Designing a minibinder against a Eubacteriales nucleotidyltransferase domain-containing protein

A phenylalanine on a helix of the target offers its ring to the binder, amid greasy side chains that continue onto a neighboring strand and are bordered by acidic residues. The target is a nucleotidyltransferase domain-containing protein from Eubacteriales, and the binder is a 64-residue miniprotein that meets it with two helices. All structures and outcomes here come from computation, and none has been measured in an experiment.

Target sequence: MHSNKLVGDGKLDPLLEELKNELQKVYGSHLRSIILFGSYARGDYDPESDIDIMVLVDLDDAGQRQFSNALVEKVADIFIKYGVLISVIDSNYKDFNSRASYVPFYKNVIREGVVVYAV

Starting binder: MRREEEREEREERLERLREQAIEVARASNELRDELEEQGVPGAALFATAFFKRYASPVLPELNQ

Backbone model:
């Protein structure tokens, strides 16, 4: 998983910074990581490409559902403001890390992902 | 003035599009919850595909 990589020639920096700030407000201390993956992380995006975001939290399924509406509203605000579709998947950080070696999707996120935020 | 009316119309359109995006996202979360409750593998991936398919029409309208 990559850190300090410029994404979209730096054009996404304001969007990603705002996303980080808003998700910190939503989750507080439960927020463990925000990872960009997909075409923007790989560098093969085009103008129609989605921004793919993995949000790792210190919450079980019930806790994730408790924050679900707030997550969705903040992501929608950013989507409308920046005019780019943002797809977000939230997951428990321990479950993600324990499955990263054998679930193909999680392996891809680890291989290509760019860390936006981590604690 | 006419500039005020155009700004109000744009603000109303943006609010409508925001509500549409939120509605699709909530439906996507409900789909994920239902699939997980039934033990369907890959529930999050199905919900993400649903969201992308049904929220994508918002994009062309943002540019008007």
């Amino acid at each position: 998983m990559h850190s300090n990589k410029l994404v979209g020639d730096g054009k996404l920096d304001p969007l990603l910074e705002e996303l980080k700030n808003e998700l910190q407000k939503v989750y507080g201390s439960h927020l463990r990581s925000i990872i960009l993956f997909g075409s923007y992380a790989r560098g093969d995006y085009d103008p129609e490409s989605d921004i793919d975001i993995m949000v790792l939290v210190d919450l079980d399924d019930a806790g994730q559902r408790q924050f679900s509406n707030a997550l969705v509203e903040k992501v929608a605000d950013i989507f409308i403001k920046y005019g780019v579709l943002i797809s977000v998947i939230d997951s428990n950080y321990k479950d993600f890390n324990s499955r990263a070696s054998y679930v193909p999707f999680y392996k891809n996120v680890i291989r290509e992902g760019v860390v936006v935020y981590a604690v | 003035m006419r500039r005020e009316e155009e700004r109000e119309e744009r603000e109303e359109r943006l609010e409508r599009l925001r509500e549409q995006a939120i509605e699709v996202a909530r439906a996507s979360n409900e789909l994920r919850d239902e699939l997980e409750e039934q033990g369907v593998p890959g529930a999050a991936l199905f919900a993400t595909a649903f969201f992308k398919r049904y929220a994508s029409p918002v994009l062309p309208e943002l540019n008007q």

In the starting model, the binder's first helix lies against target V72, E73, A76, F79 and I80, and forms salt bridges to target E73, D77 and D90. Its second helix reaches target F79, the stretch from G83 to S87, F105, and the acidic D50 and D52. Each candidate carries one edit to the binder and is compared with the template, meaning the best design so far.

1. How does the A25P candidate compare with the template in predicted affinity for the target? It falls far short. Binder A25, in the first helix, rests against target V72, whereas the proline version cannot be placed on the target with confidence. Proline lacks a backbone NH for helical hydrogen bonding and is bulkier than alanine, so it probably distorts a closely fitted stretch of helix. The edit is dropped.

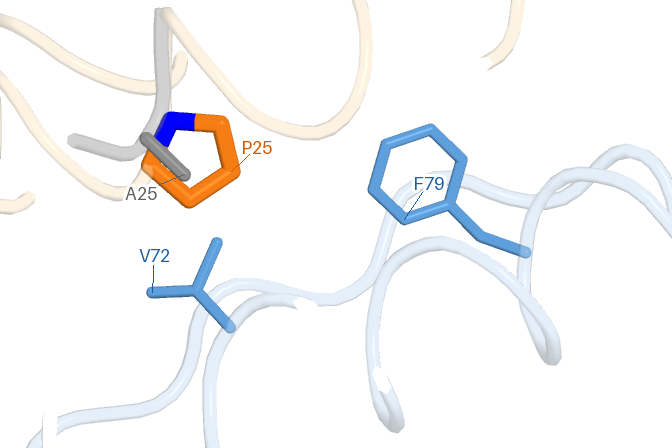
Binder edit A25P is shown with target V72 and F79, with the old side chain in gray, the new one in orange and target residues in blue. Here and below, any dashes link polar atoms that lie close in one sampled model; some don't hold up in repeat predictions, and the text doesn't count them.

2. Could F51M cost the binder some of its grip on the target? Yes, the predicted grip loosens sharply. Binder F51, in the second helix, lays its ring against target L85, and with methionine no dependable arrangement of the complex emerges. Both side chains are hydrophobic, which suggests that greasiness is not enough and that the flat, rigid shape matters. The template keeps its phenylalanine.

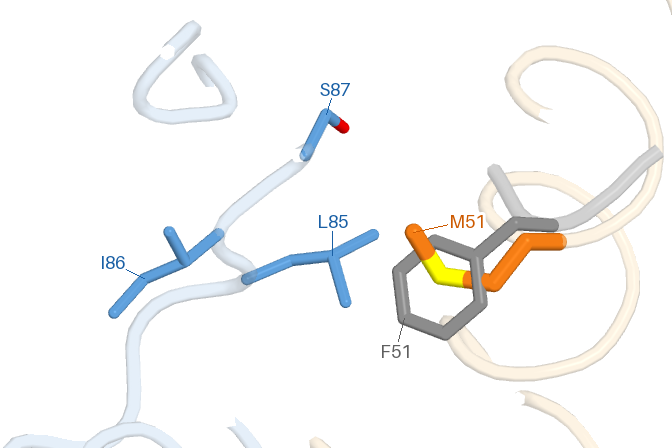
Binder edit F51M is shown beside target L85, I86 and S87.

3. Could L45E give the binder a tighter hold on the target? No, the modeled hold is much looser. Binder L45, in the second helix, sits against the ring of target F105, while the glutamate candidate has no reliable bound position. A likely reason is that a carboxylate gives up its surrounding water and gets little back from an aromatic face. The leucine stays.

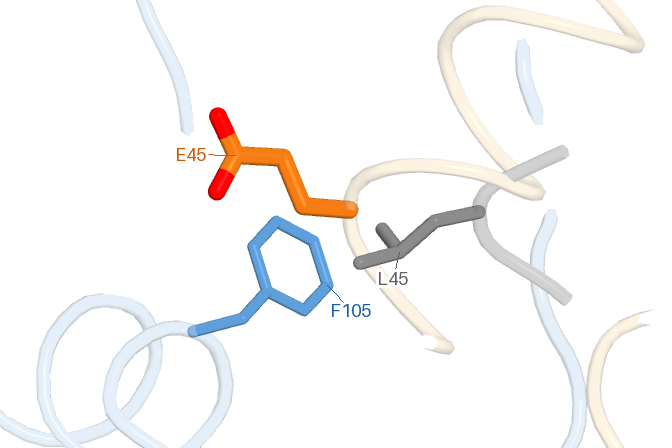
Binder edit L45E is shown next to target F105.

4. Is complex formation favored or disfavored by R26M? It is strongly disfavored in the prediction. Binder R26 reaches from the first helix to form a salt bridge with target E73. Methionine is also long but has no charge to offer, and the binder's placement becomes uncertain. The missing charge may contribute, though without a trustworthy model the cause cannot be pinned on that bridge. The edit is set aside.

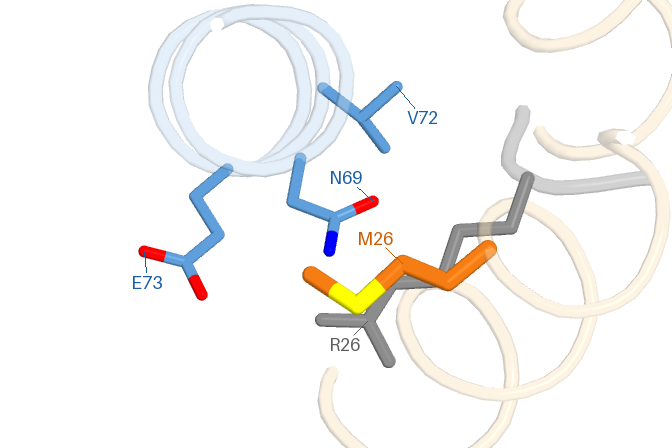
Binder edit R26M appears with target N69, V72 and E73.

5. Is the L59W candidate predicted to bind the target more strongly? No, it appears to bind far more weakly. Binder L59, late in the second helix, nestles among target F79, G83, V84 and L85, where the target's helix turns toward a strand. Tryptophan yields no convincing complex, presumably because its double ring is too large for a spot that leucine already fills. The template is unchanged.

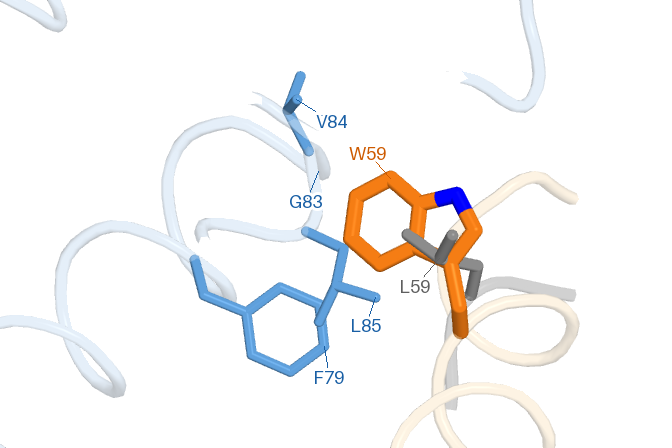
Binder edit L59W is shown among target F79, G83, V84 and L85.

6. Would the binder bind better or worse after L17I? Worse, according to the prediction. Binder L17, in the first helix, only grazes target I80, yet the isoleucine candidate cannot be positioned with any certainty. So faint a contact does not explain the loss, and leucine may matter more to the binder's own helix. The edit is not kept.

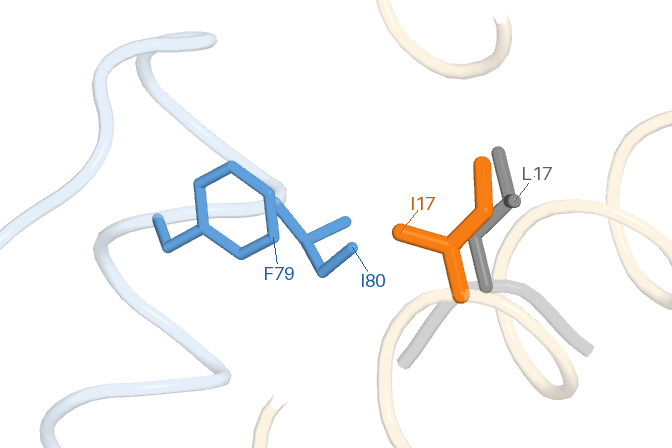
Binder edit L17I is drawn with target F79 and I80.

7. How does T48S measure up to the template in computed affinity? It matches it closely. Binder T48, in the second helix, just brushes target S87 and I89 on the strand. Serine hydrogen bonds to S87 and settles against I89, but a hydrogen bond that replaces one to water often brings little net gain, which may be the case here. The template retains threonine.

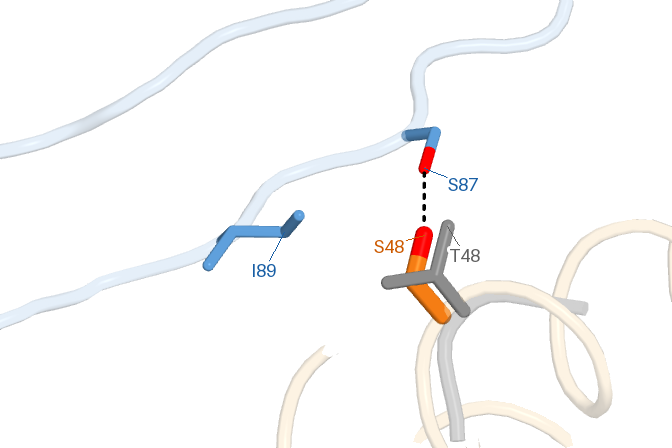
Binder edit T48S is shown facing target S87 and I89.

8. Could A25V cost the binder some of its grip? Yes, a great deal of it is predicted to go. Alanine touches target V72 with only a methyl group, and the branched valine leaves no credible model of the complex. Together with the proline result, this suggests that the two helices approach too closely here to admit a larger side chain. Binder A25 remains.

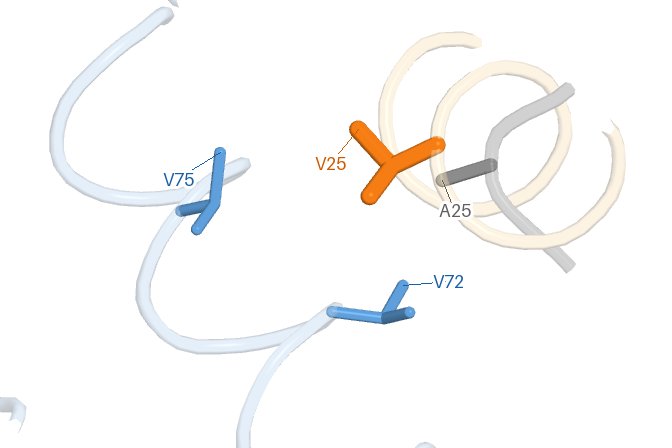
Binder edit A25V appears beside target V72 and V75.

9. Could S56R give the binder a tighter hold? Yes, the predicted hold is far tighter. Binder S56, in the second helix, hardly reaches target L85. Arginine lies against that leucine, forms a salt bridge with target D50 and hydrogen bonds to the backbone of target E48. Its hydrocarbon stem and positive tip seem well matched to a place where a greasy patch meets an acidic loop. Elsewhere, binder I22 gains contact with target V72, binder F51 meets target S87, and binder D33 forms a salt bridge with target R65. This candidate becomes the template.

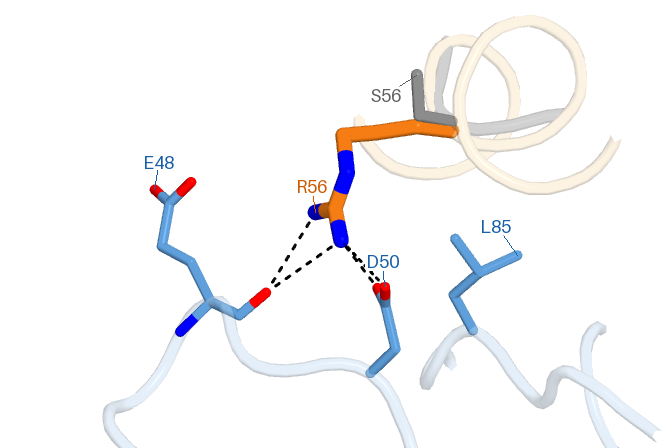
Binder edit S56R is shown with target E48, D50 and L85.

10. Does I22V favor or disfavor formation of the complex? Neither, as computed binding is about the same. Binder I22, in the first helix, spans target V72, E73 and A76, and the shorter valine keeps only E73. Binder R18 meanwhile picks up a salt bridge to target E73, which may offset the lost packing. The template keeps isoleucine.

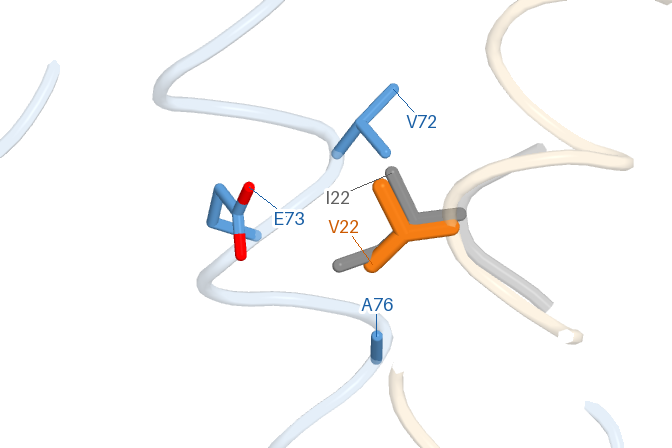
Binder edit I22V is drawn against target V72, E73 and A76.

11. Is the A44R candidate expected to bind more strongly? No, it appears to bind more weakly. Binder A44, in the second helix, touches target I89. Arginine keeps that contact and adds salt bridges to target D61 and D90, along with hydrogen bonds to target Q64 and the D90 backbone. Binder T48 also closes on target I89, but binder R32 loses its own hydrogen bond to the D90 backbone. The two arginines may compete for one partner, though the added contacts would otherwise suggest a gain. The edit is dropped.

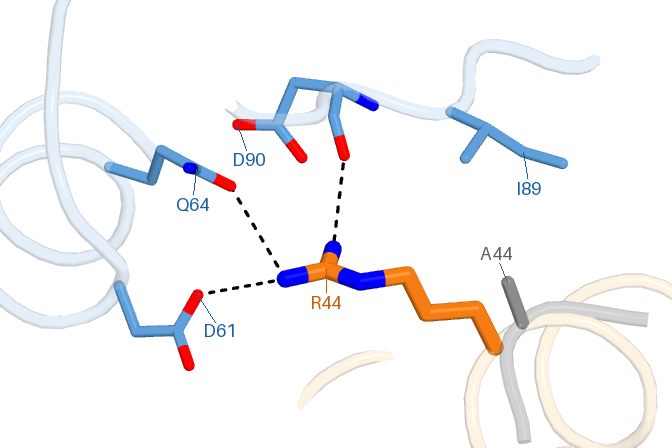
Binder edit A44R is shown with target D61, Q64, I89 and D90.

12. Would the binder bind better or worse after F51Y? Better, in the prediction. In the template, binder F51 contacts target L85 and S87, while tyrosine rests on L85 alone and its hydroxyl shows no hydrogen bond to the target. The contacts therefore do not account for the gain. Unlike methionine, however, tyrosine preserves the aromatic ring that this position seems to need. The new template carries S56R+F51Y.

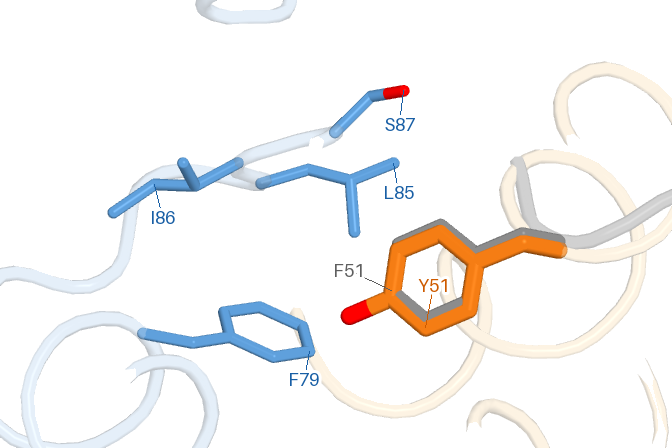
Binder edit F51Y appears with target F79, L85, I86 and S87.

13. Where does V58I stand against the template in predicted affinity? It is roughly level. Binder V58, in the second helix, leans on target F79, and isoleucine does the same without finding a new partner. There is apparently room for the extra carbon but no reward for it. Valine is retained.

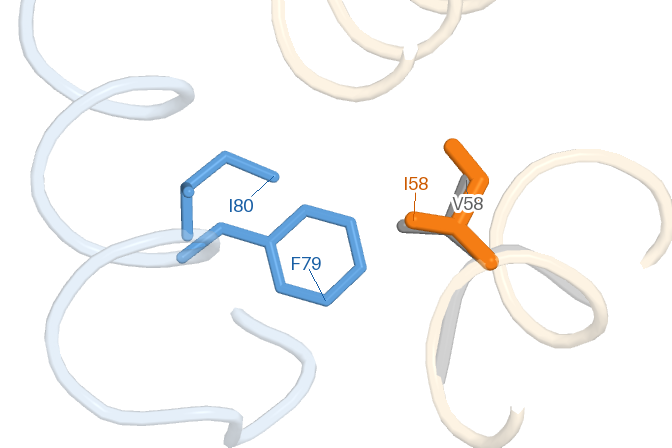
Binder edit V58I is shown near target F79 and I80.

14. Could T48L cost the binder some of its grip? No, the modeled grip stays much as before. Where threonine skims target S87 and I89, leucine presses against target F37 and I89. Binder Y51 also gains a hydrogen bond to the backbone of target I86 and a contact with target S87. Since neither serine nor leucine shifts the outcome, position 48 looks tolerant of both size and polarity. The template stands.

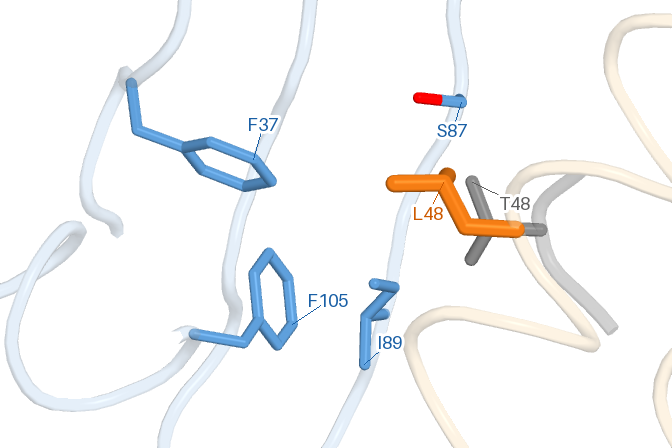
Binder edit T48L is drawn with target F37, S87, I89 and F105.

15. Could L62S give the binder a tighter hold? No, a looser one is predicted. Binder L62, near the end of the second helix, covers target I80, whereas serine makes no lasting contact with the target. Binder R18 moves onto target I80, binder R56 forms a salt bridge with target E48, and binder L59 meets target L85. These additions apparently do not repay the loss of leucine's hydrophobic cover, and the edit is not kept.

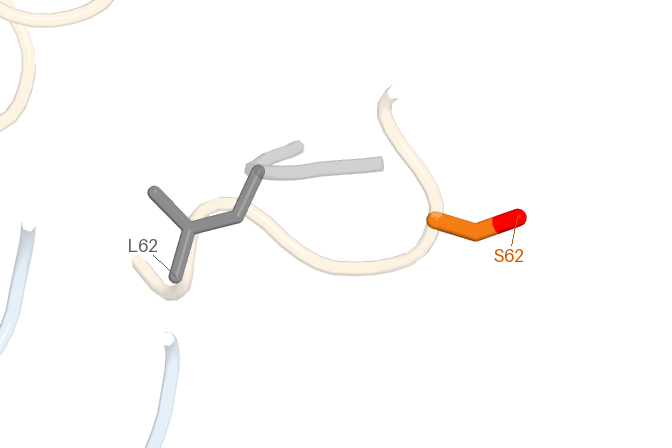
Binder edit L62S is shown with the old binder laid onto the new pose, and no target residue lies close enough to be drawn.

16. Is complex formation favored or disfavored by L59A? The computation disfavors it. In this template binder L59 touches target F79, G83 and V84, and alanine reaches only F79. Binder L62 gains contact with target F79 and G83, and binder R18 with target I80, but the space probably remains underfilled. With tryptophan also faring poorly, the position seems to call for a medium-sized hydrophobic side chain. Leucine stays.

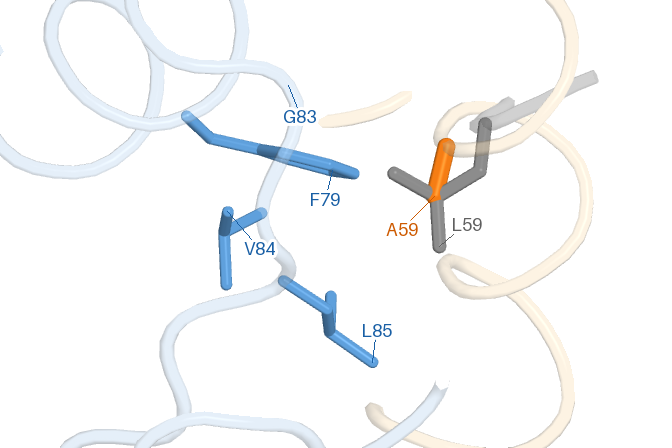
Binder edit L59A is shown among target F79, G83, V84 and L85.

17. Is the A55L candidate predicted to bind more strongly? No, it appears comparable. Binder A55, in the second helix, is only in glancing contact with target F79 and L85, and leucine packs against both. Binder Y51 loses target L85 while gaining a hydrogen bond to the backbone of target I86, so the leucine may largely take over existing packing. Binder R18 meets target I80, binder L62 meets target F79, and binder E36 no longer sits near the like charge of target D61. The salt bridge from binder R26 to target E73 disappears, suggesting that this template can manage without it. The alanine is kept.

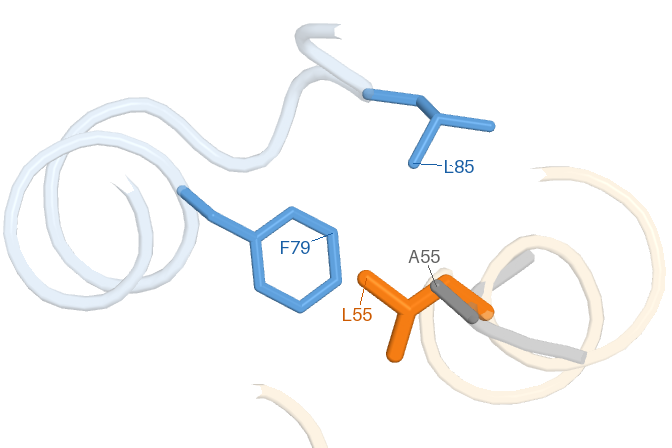
Binder edit A55L appears beside target F79 and L85.

18. Would the binder bind better or worse after L17Y? Worse, the prediction indicates. Tyrosine, like the leucine it replaces, scarcely reaches target I80, while binder R18 gains contact with that residue and binder L62 with target F79. These contacts leave the decline unexplained. Both isoleucine and tyrosine favor helices less than leucine does, so an effect on the binder's own structure is plausible. The edit is set aside.

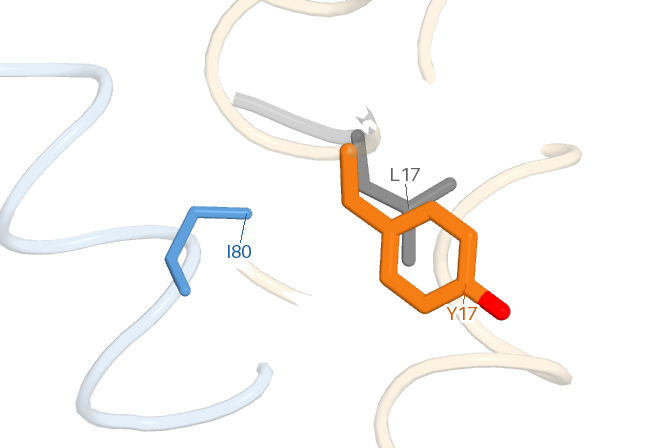
Binder edit L17Y is shown with target I80.

The best design overall carries S56R+F51Y. It is predicted to bind far better than the starting binder, and its interface is modeled with confidence.

Final binder: MRREEEREEREERLERLREQAIEVARASNELRDELEEQGVPGAALFATAFYKRYARPVLPELNQ

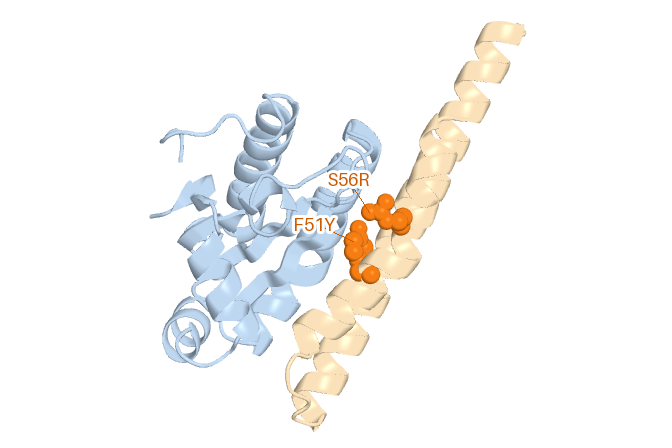
The whole final complex is shown with the target in pale blue, the binder in pale orange and the side chains that differ from the start as orange spheres.

The predictions favor a binder that covers the target's hydrophobic surface with side chains of well-matched size. That means a small alanine at binder position 25 against target V72, and leucines at 45 against target F105, at 59 against target F79, G83 and V84, and at 62 against target I80. Position 51, over target L85, does best with an aromatic ring, tyrosine ahead of phenylalanine. Leucine is also preferred at 17, although it has little direct contact.

At the acidic border, the predictions most strongly favor arginine at binder position 56, where it lies along target L85 and reaches target D50 and the E48 backbone. They also favor keeping binder R26, though its salt bridge to target E73 may not be the whole reason. Binder R18, R32, D33 and K52 form further salt bridges in the final model, but no edit tests them directly. Binder positions 22, 48, 55 and 58 accept the substitutions tried with little predicted change.

The edits to avoid, by these predictions, are proline or added bulk at 25, a negative charge at 45, loss of the ring at 51, a much larger or smaller residue at 59, and a small polar one at 62. Arginine at 44 is also disfavored despite its new salt bridges, so a richer set of contacts is not by itself a sign of stronger predicted binding.